Shaping a nanobody against a Cocleimonas CBS domain protein

The starting design is a 112-residue nanobody that rests its CDR2, CDR3 and framework face against a CBS domain protein from Cocleimonas. All structures and binding effects here are computed predictions, with no experiments behind them.

Target: MKTINQILDVKGNQVYVTTPETCVIDAVKEMAKMKCGALIVLQESDIVGVITEQDFTRRVLLNDLDTNKTKVGEVMSSEVAVIEPQKTVSEGMAIMTDKRIRHLPVIDSNNDLIGIISIGDLVKEVIAEQETIIGQLEQYIHS

Starting nanobody: EVQLVESGGGLVQAGGSLRLSCVASGISVEFTDVAWYRQPPGNERDWVATIGLRKTFYADSVKGRFTVSRDNAKNTLYLQMNSLEPEDTATYYCWDKDNLIWGQGTLVTVSS

A model of the two together, with the target as the first chain:
Amino acid sequence: MKTINQILDVKGNQVYVTTPETCVIDAVKEMAKMKCGALIVLQESDIVGVITEQDFTRRVLLNDLDTNKTKVGEVMSSEVAVIEPQKTVSEGMAIMTDKRIRHLPVIDSNNDLIGIISIGDLVKEVIAEQETIIGQLEQYIHS
Amino acid sequence: EVQLVESGGGLVQAGGSLRLSCVASGISVEFTDVAWYRQPPGNERDWVATIGLRKTFYADSVKGRFTVSRDNAKNTLYLQMNSLEPEDTATYYCWDKDNLIWGQGTLVTVSS
């Protein structure tokens, strides 16, 4: 059973951030540039929110808000759950399911932001683990 | 069914104060991203404030004059508006950002 820290070791510790004062269009440009679907919103080193491409589509475009004037703080998700690196993949999936969220910032024991995990990252690991178990069972059966 | 009902609007003189209420049903204001917006006559909706878990965020035009608060027991979000100016005249809405539900609005008119 893998931990969040083991996922970050493979995925990398890169975290893309923005501020509540950033225009939402600039945040989306940053997501496109970095090929990521979410940015962590920081204010004075505190995690205050998460902004996603889905937030841009649903909260900005579909609600006819001005993309050139709307700031991240207006439309970001401010209920941010976080996860510690020693938690398991299963624990991360449970948090995402219970909170209906798709991204978890990873904080260490010093309360430092050290990464971000998506639902896709966790699902990928579950699939890889199942394939390994299936392969081991097939070898046992054929041995 | 998610429903948001604003109240507390009315006519007020410049420099005055009003407190708006947004009563929620079908959601918990403690755990749902709810924000205040306003729509001045003949203009687009403008963001006013959001109450987040860690911090409250305000538009520059209302900082220091408006305060957002939450009463979880009454499932109600409040907007305290002080030092009102004619430019604050608008219909005020609360918005459930998670379910994409708007309230019906409450009209605030600030006379000079």

Residues are numbered sequentially along each chain, without an antibody scheme. The nanobody's CDR3 lies against the target's helical R58, R59 and N63, while CDR2 covers the target's V48, M76 and E79. From CDR1, D33 hydrogen-bonds to the target's S78. Framework residues Y37 and W47 rest on the target's L65 and E74. Every substitution is in the nanobody, and each variant is compared with the baseline, the best design so far.

The first variant is T32S/K97R. T32 grazes the target's E79, while K97 hydrogen-bonds to the target's R59, E74 and M76, holding its positive charge near R59. The variant ranks worse and has no reliable pose. Arginine may fit poorly beside another arginine, though T32S could also contribute.

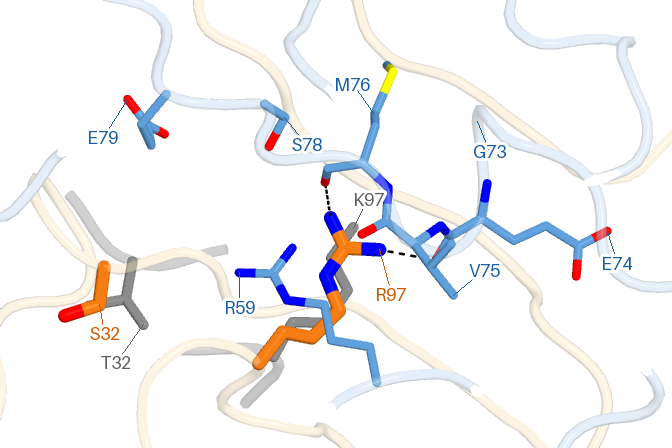
K97R and T32S near target R59, E74, M76 and E79, with old side chains gray, new ones orange and target residues blue. Only one of the repeated predictions is pictured each time, with dashes for its possible hydrogen bonds; only those that persist from model to model count as bonds in the text.

D33S/L53F replaces the aspartate bonded to both the backbone and side chain of target S78, and the leucine lying against target E79. It scores far below the baseline, without a dependable pose. Serine is shorter and uncharged, so it may be unable to keep those bonds.

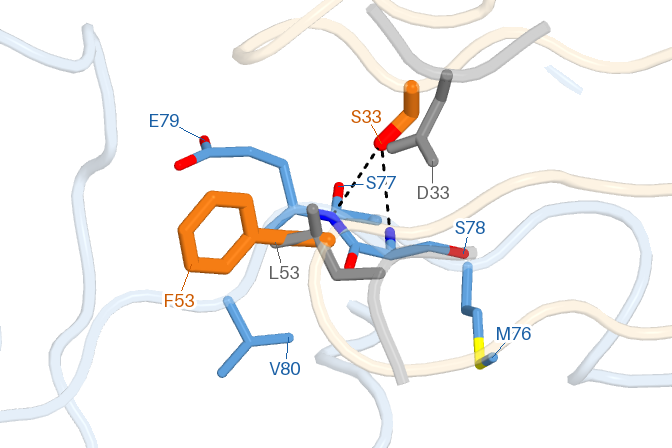
D33S and L53F beside target residues M76 to V80.

F31N/T32Y changes two CDR1 residues that only brush target E79. The ranking is about level. N31 has no lasting contact, and Y32 packs against and hydrogen-bonds to target R100. Nanobody Y37 gains a bond to the target's E74 backbone as K97 loses one. The added contacts bring no clear benefit.

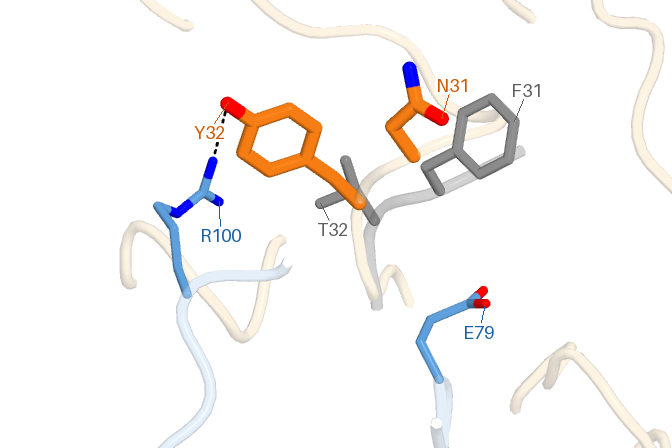
T32Y and F31N with target E79 and R100.

D33E/G52E lengthens the residue bonded to target S78 and adds a side chain to a glycine that just reaches the same serine. The pair is predicted to diminish binding greatly, and no convincing pose emerges. Two glutamates may crowd this spot or repel the target's E79.

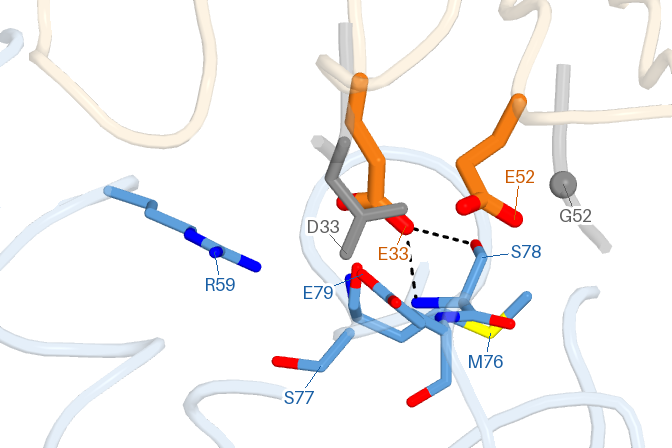
D33E and G52E near target S77, S78 and E79.

L53V/D98R shortens the leucine on target E79 and reverses the charge of an aspartate salt-bridged to target R59. It scores about the same. V53 still rests on E79, and R98 forms a salt bridge with that glutamate. One ion pair apparently stands in for another.

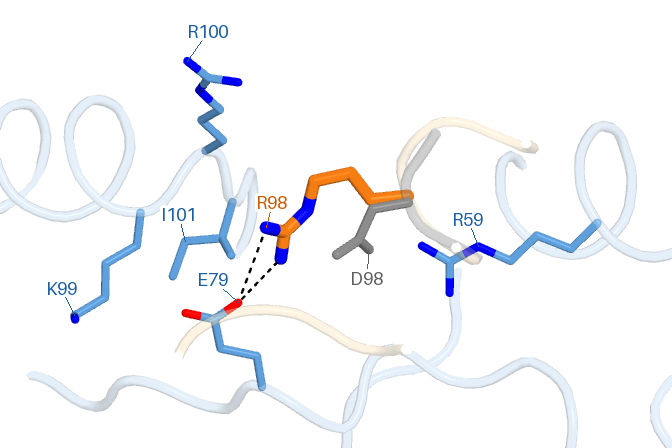
D98R with target R59 and E79.

L53I/K55N alters the same leucine and a lysine that hydrogen-bonds to target Q43 and leans on V48. Again the ranking hardly moves. I53 keeps the E79 contact, while N55 only skims V48, suggesting that the Q43 bond is dispensable. The starting design remains the baseline.

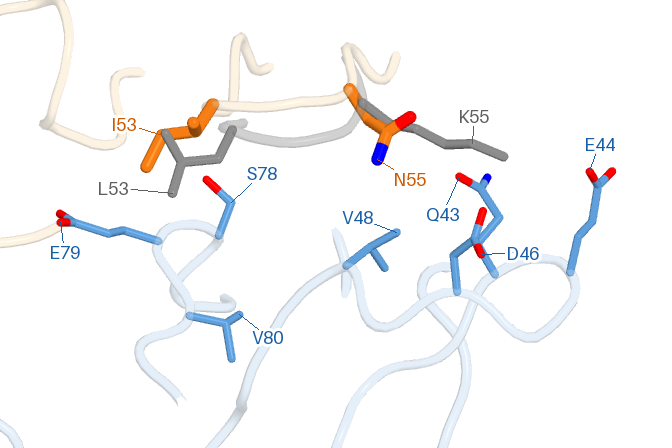
K55N and L53I with target Q43, V48 and E79.

K97L/D98N removes two CDR3 charges: the lysine beside target R59 and the aspartate paired with it. This variant scores far above the baseline and takes its place. L97 keeps the backbone bond to R59 and packs against target V75, N98 scarcely meets R59, and nanobody T50 now packs on target E74 and bonds to its backbone. Replacing a repelled charge with a nonpolar contact plausibly outweighs the lost bonds and salt bridge, although neither substitution is tested alone.

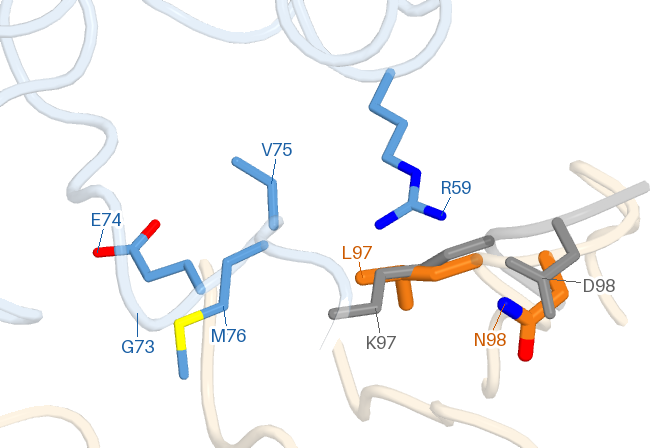
K97L and D98N with target R59, E74, V75 and M76.

On this new baseline, D33Q/L97Y changes the partner of target S78 and the leucine against V75. It ranks far worse and yields no trustworthy pose. Glutamine may disturb the S78 bonds, or tyrosine may be too bulky beside V75.

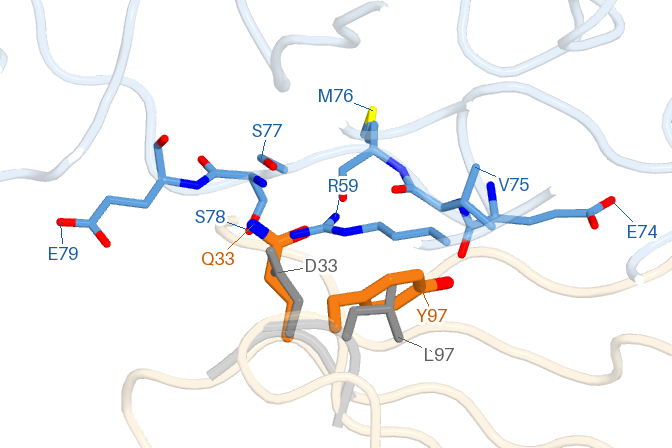
L97Y and D33Q laid onto the earlier design's pose, near target R59, V75 and S78.

L53Y/L100D replaces two leucines. L53 now lies on target S78 and E79, with a backbone bond to S78, and L100 lies on target R58 and R59. Little change in binding is predicted, so the baseline stands. Y53 preserves the leucine's contacts, while D100 gives up packing for a hydrogen bond to target N63. Position 53 seems to have room for a ring.

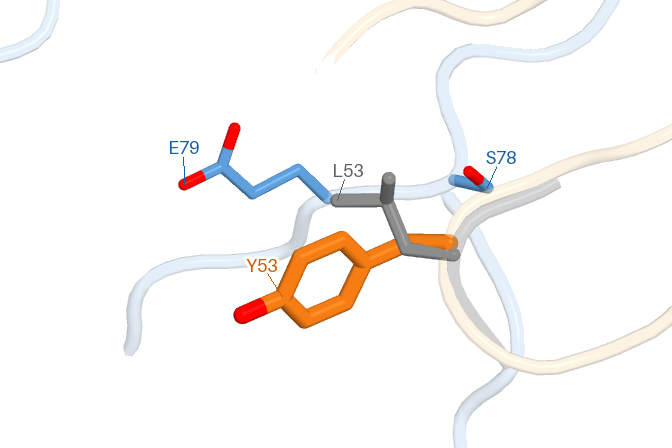
L53Y against target S78 and E79.

L97R/L100N puts polar side chains in place of the leucines on target V75 and on R58 and R59. It is expected to hurt considerably, and the pose becomes uncertain. As in the earlier variant with R97, repulsion from target R59 is a likely contributor.

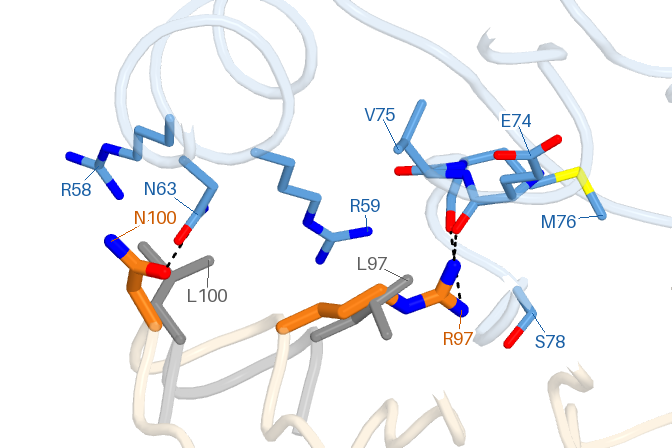
L97R and L100N near target R58, R59, N63 and V75.

D33H/L53F places rings at two positions hydrogen-bonded to target S78. The variant scores far below the baseline and lacks a reliable pose. Since tyrosine is tolerated at 53, the loss of D33 is the likelier cause.

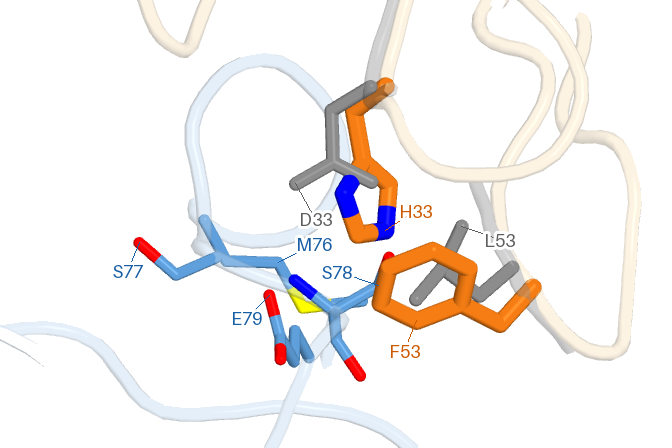
D33H and L53F laid onto the earlier design's pose, beside target M76 to E79.

F57Y/L97Q adds a hydroxyl to the ring lying on target P20 and M76, and an amide where leucine meets V75. It ranks far worse. Both new residues keep their predecessors' contacts, although nanobody T50 and W95 stop packing on target E74 and L65. Polar groups may be costly against these nonpolar surfaces, but the contacts do not show which substitution matters.

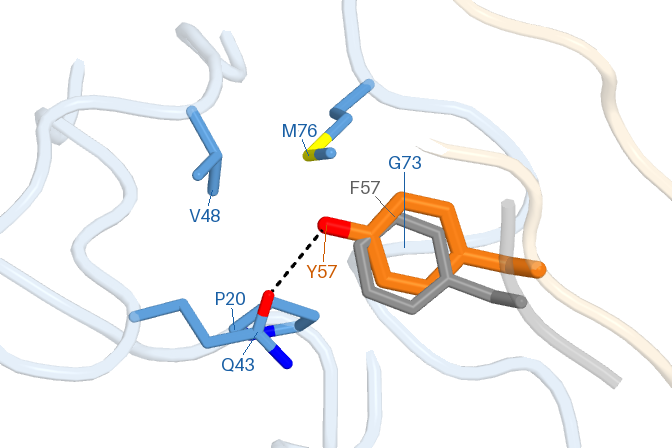
F57Y with target P20, V48 and M76.

D33Y/G52R enlarges both the aspartate bonded to target S78 and the glycine at its edge. A large drop in binding is predicted, with no credible pose. Crowding around S78 and loss of its hydrogen bonds are both possible causes.

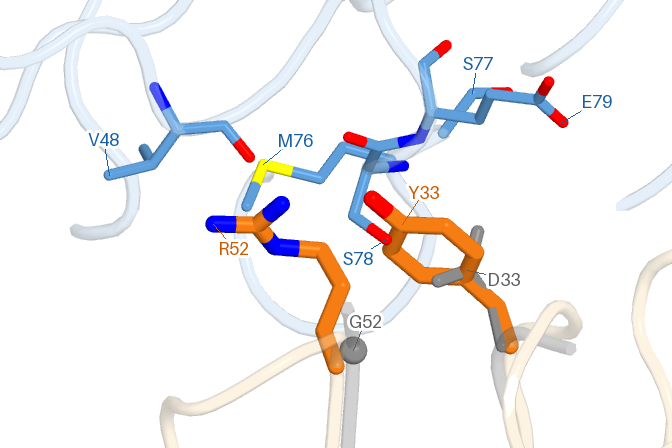
D33Y and G52R laid onto the earlier design's pose, near target M76, S78 and E79.

G52T/L53E changes that glycine and the neighboring leucine on target S78 and E79, leaving D33 in place. It scores far below the baseline. T52 packs against S78, but E53 loses the leucine's contacts and brings a negative charge close to E79. Repulsion would explain why glutamate fares worse than uncharged residues here, though threonine may also strain the loop.

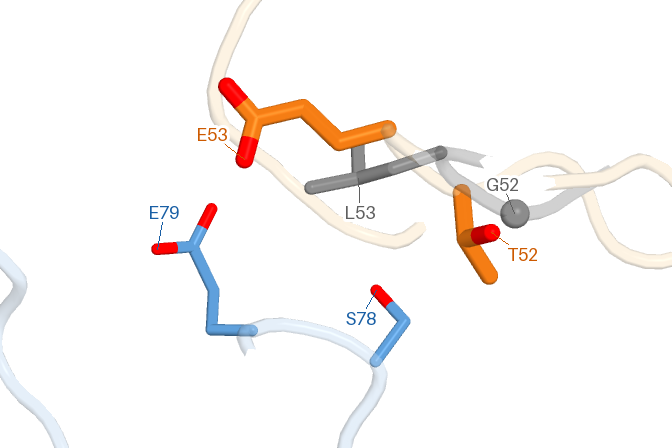
L53E and G52T with target S78 and E79.

R54S/N98L replaces two residues with only glancing contacts, R54 with target I47, S78 and V80, and N98 with target R59. It is expected to hurt substantially. S54 has no steady contact, L98 still only grazes R59, and nanobody T50 stops packing on target E74. These small differences do not readily explain so large a drop.

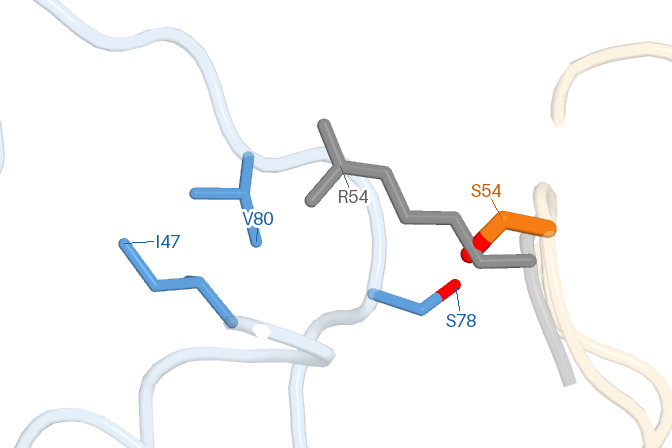
R54S near target I47, S78 and V80.

K55N/L100D changes the lysine resting on target V48 and the leucine on R58 and R59. It ranks better and becomes the baseline. N55 stays against V48 and D100 hydrogen-bonds to target N63, while nanobody W95 and W102 gain packing on target V75 and N63. Shedding positive charge and adding negative charge may suit a site containing two arginines. Each substitution appeared earlier in a pair that ranked level, so neither can take sole credit.

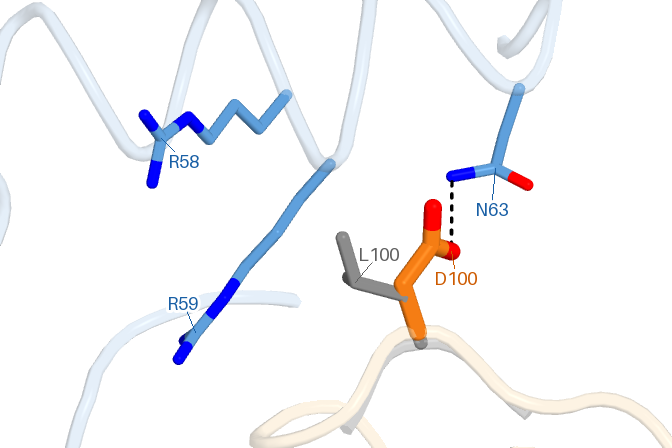
L100D with target R58, R59 and N63.

The best design overall carries K55N/K97L/D98N/L100D. It ranks far better than the start, and its predicted interface is moderately confident.

Final nanobody: EVQLVESGGGLVQAGGSLRLSCVASGISVEFTDVAWYRQPPGNERDWVATIGLRNTFYADSVKGRFTVSRDNAKNTLYLQMNSLEPEDTATYYCWDLNNDIWGQGTLVTVSS

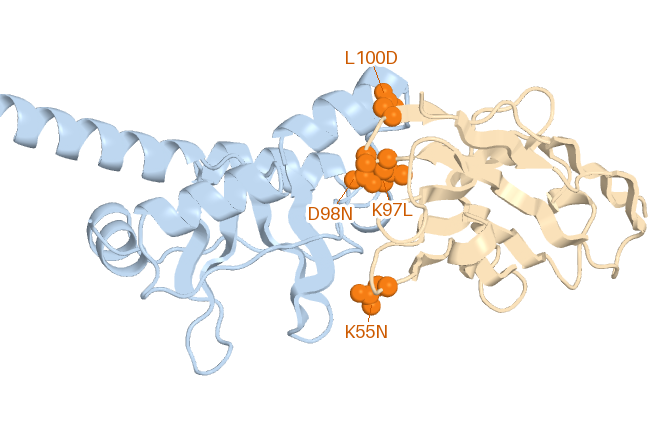
The final complex, with the target pale blue, the nanobody pale orange and side chains that differ from the start as orange spheres.

The predictions favor a binder that hydrogen-bonds to the target's S78 and covers V75 with a nonpolar side chain. On the nanobody, this means aspartate at 33 and leucine at 97. Every variant replacing D33 ranks far worse, as does every one replacing L97 or G52, although each carries a second substitution. Position 53 accepts uncharged side chains from valine to tyrosine against target E79.

Around this core, the favored design keeps F57 on the target's P20 and M76, T50 on E74, and the tryptophans W95 and W102 around N63. It also retains R54, and uses small polar residues at 55, 98 and 100, with D100 bonded to target N63. The predictions argue against positive charge at 97 beside target R59, negative charge at 53 beside target E79, and added bulk at 33 or 52 around target S78.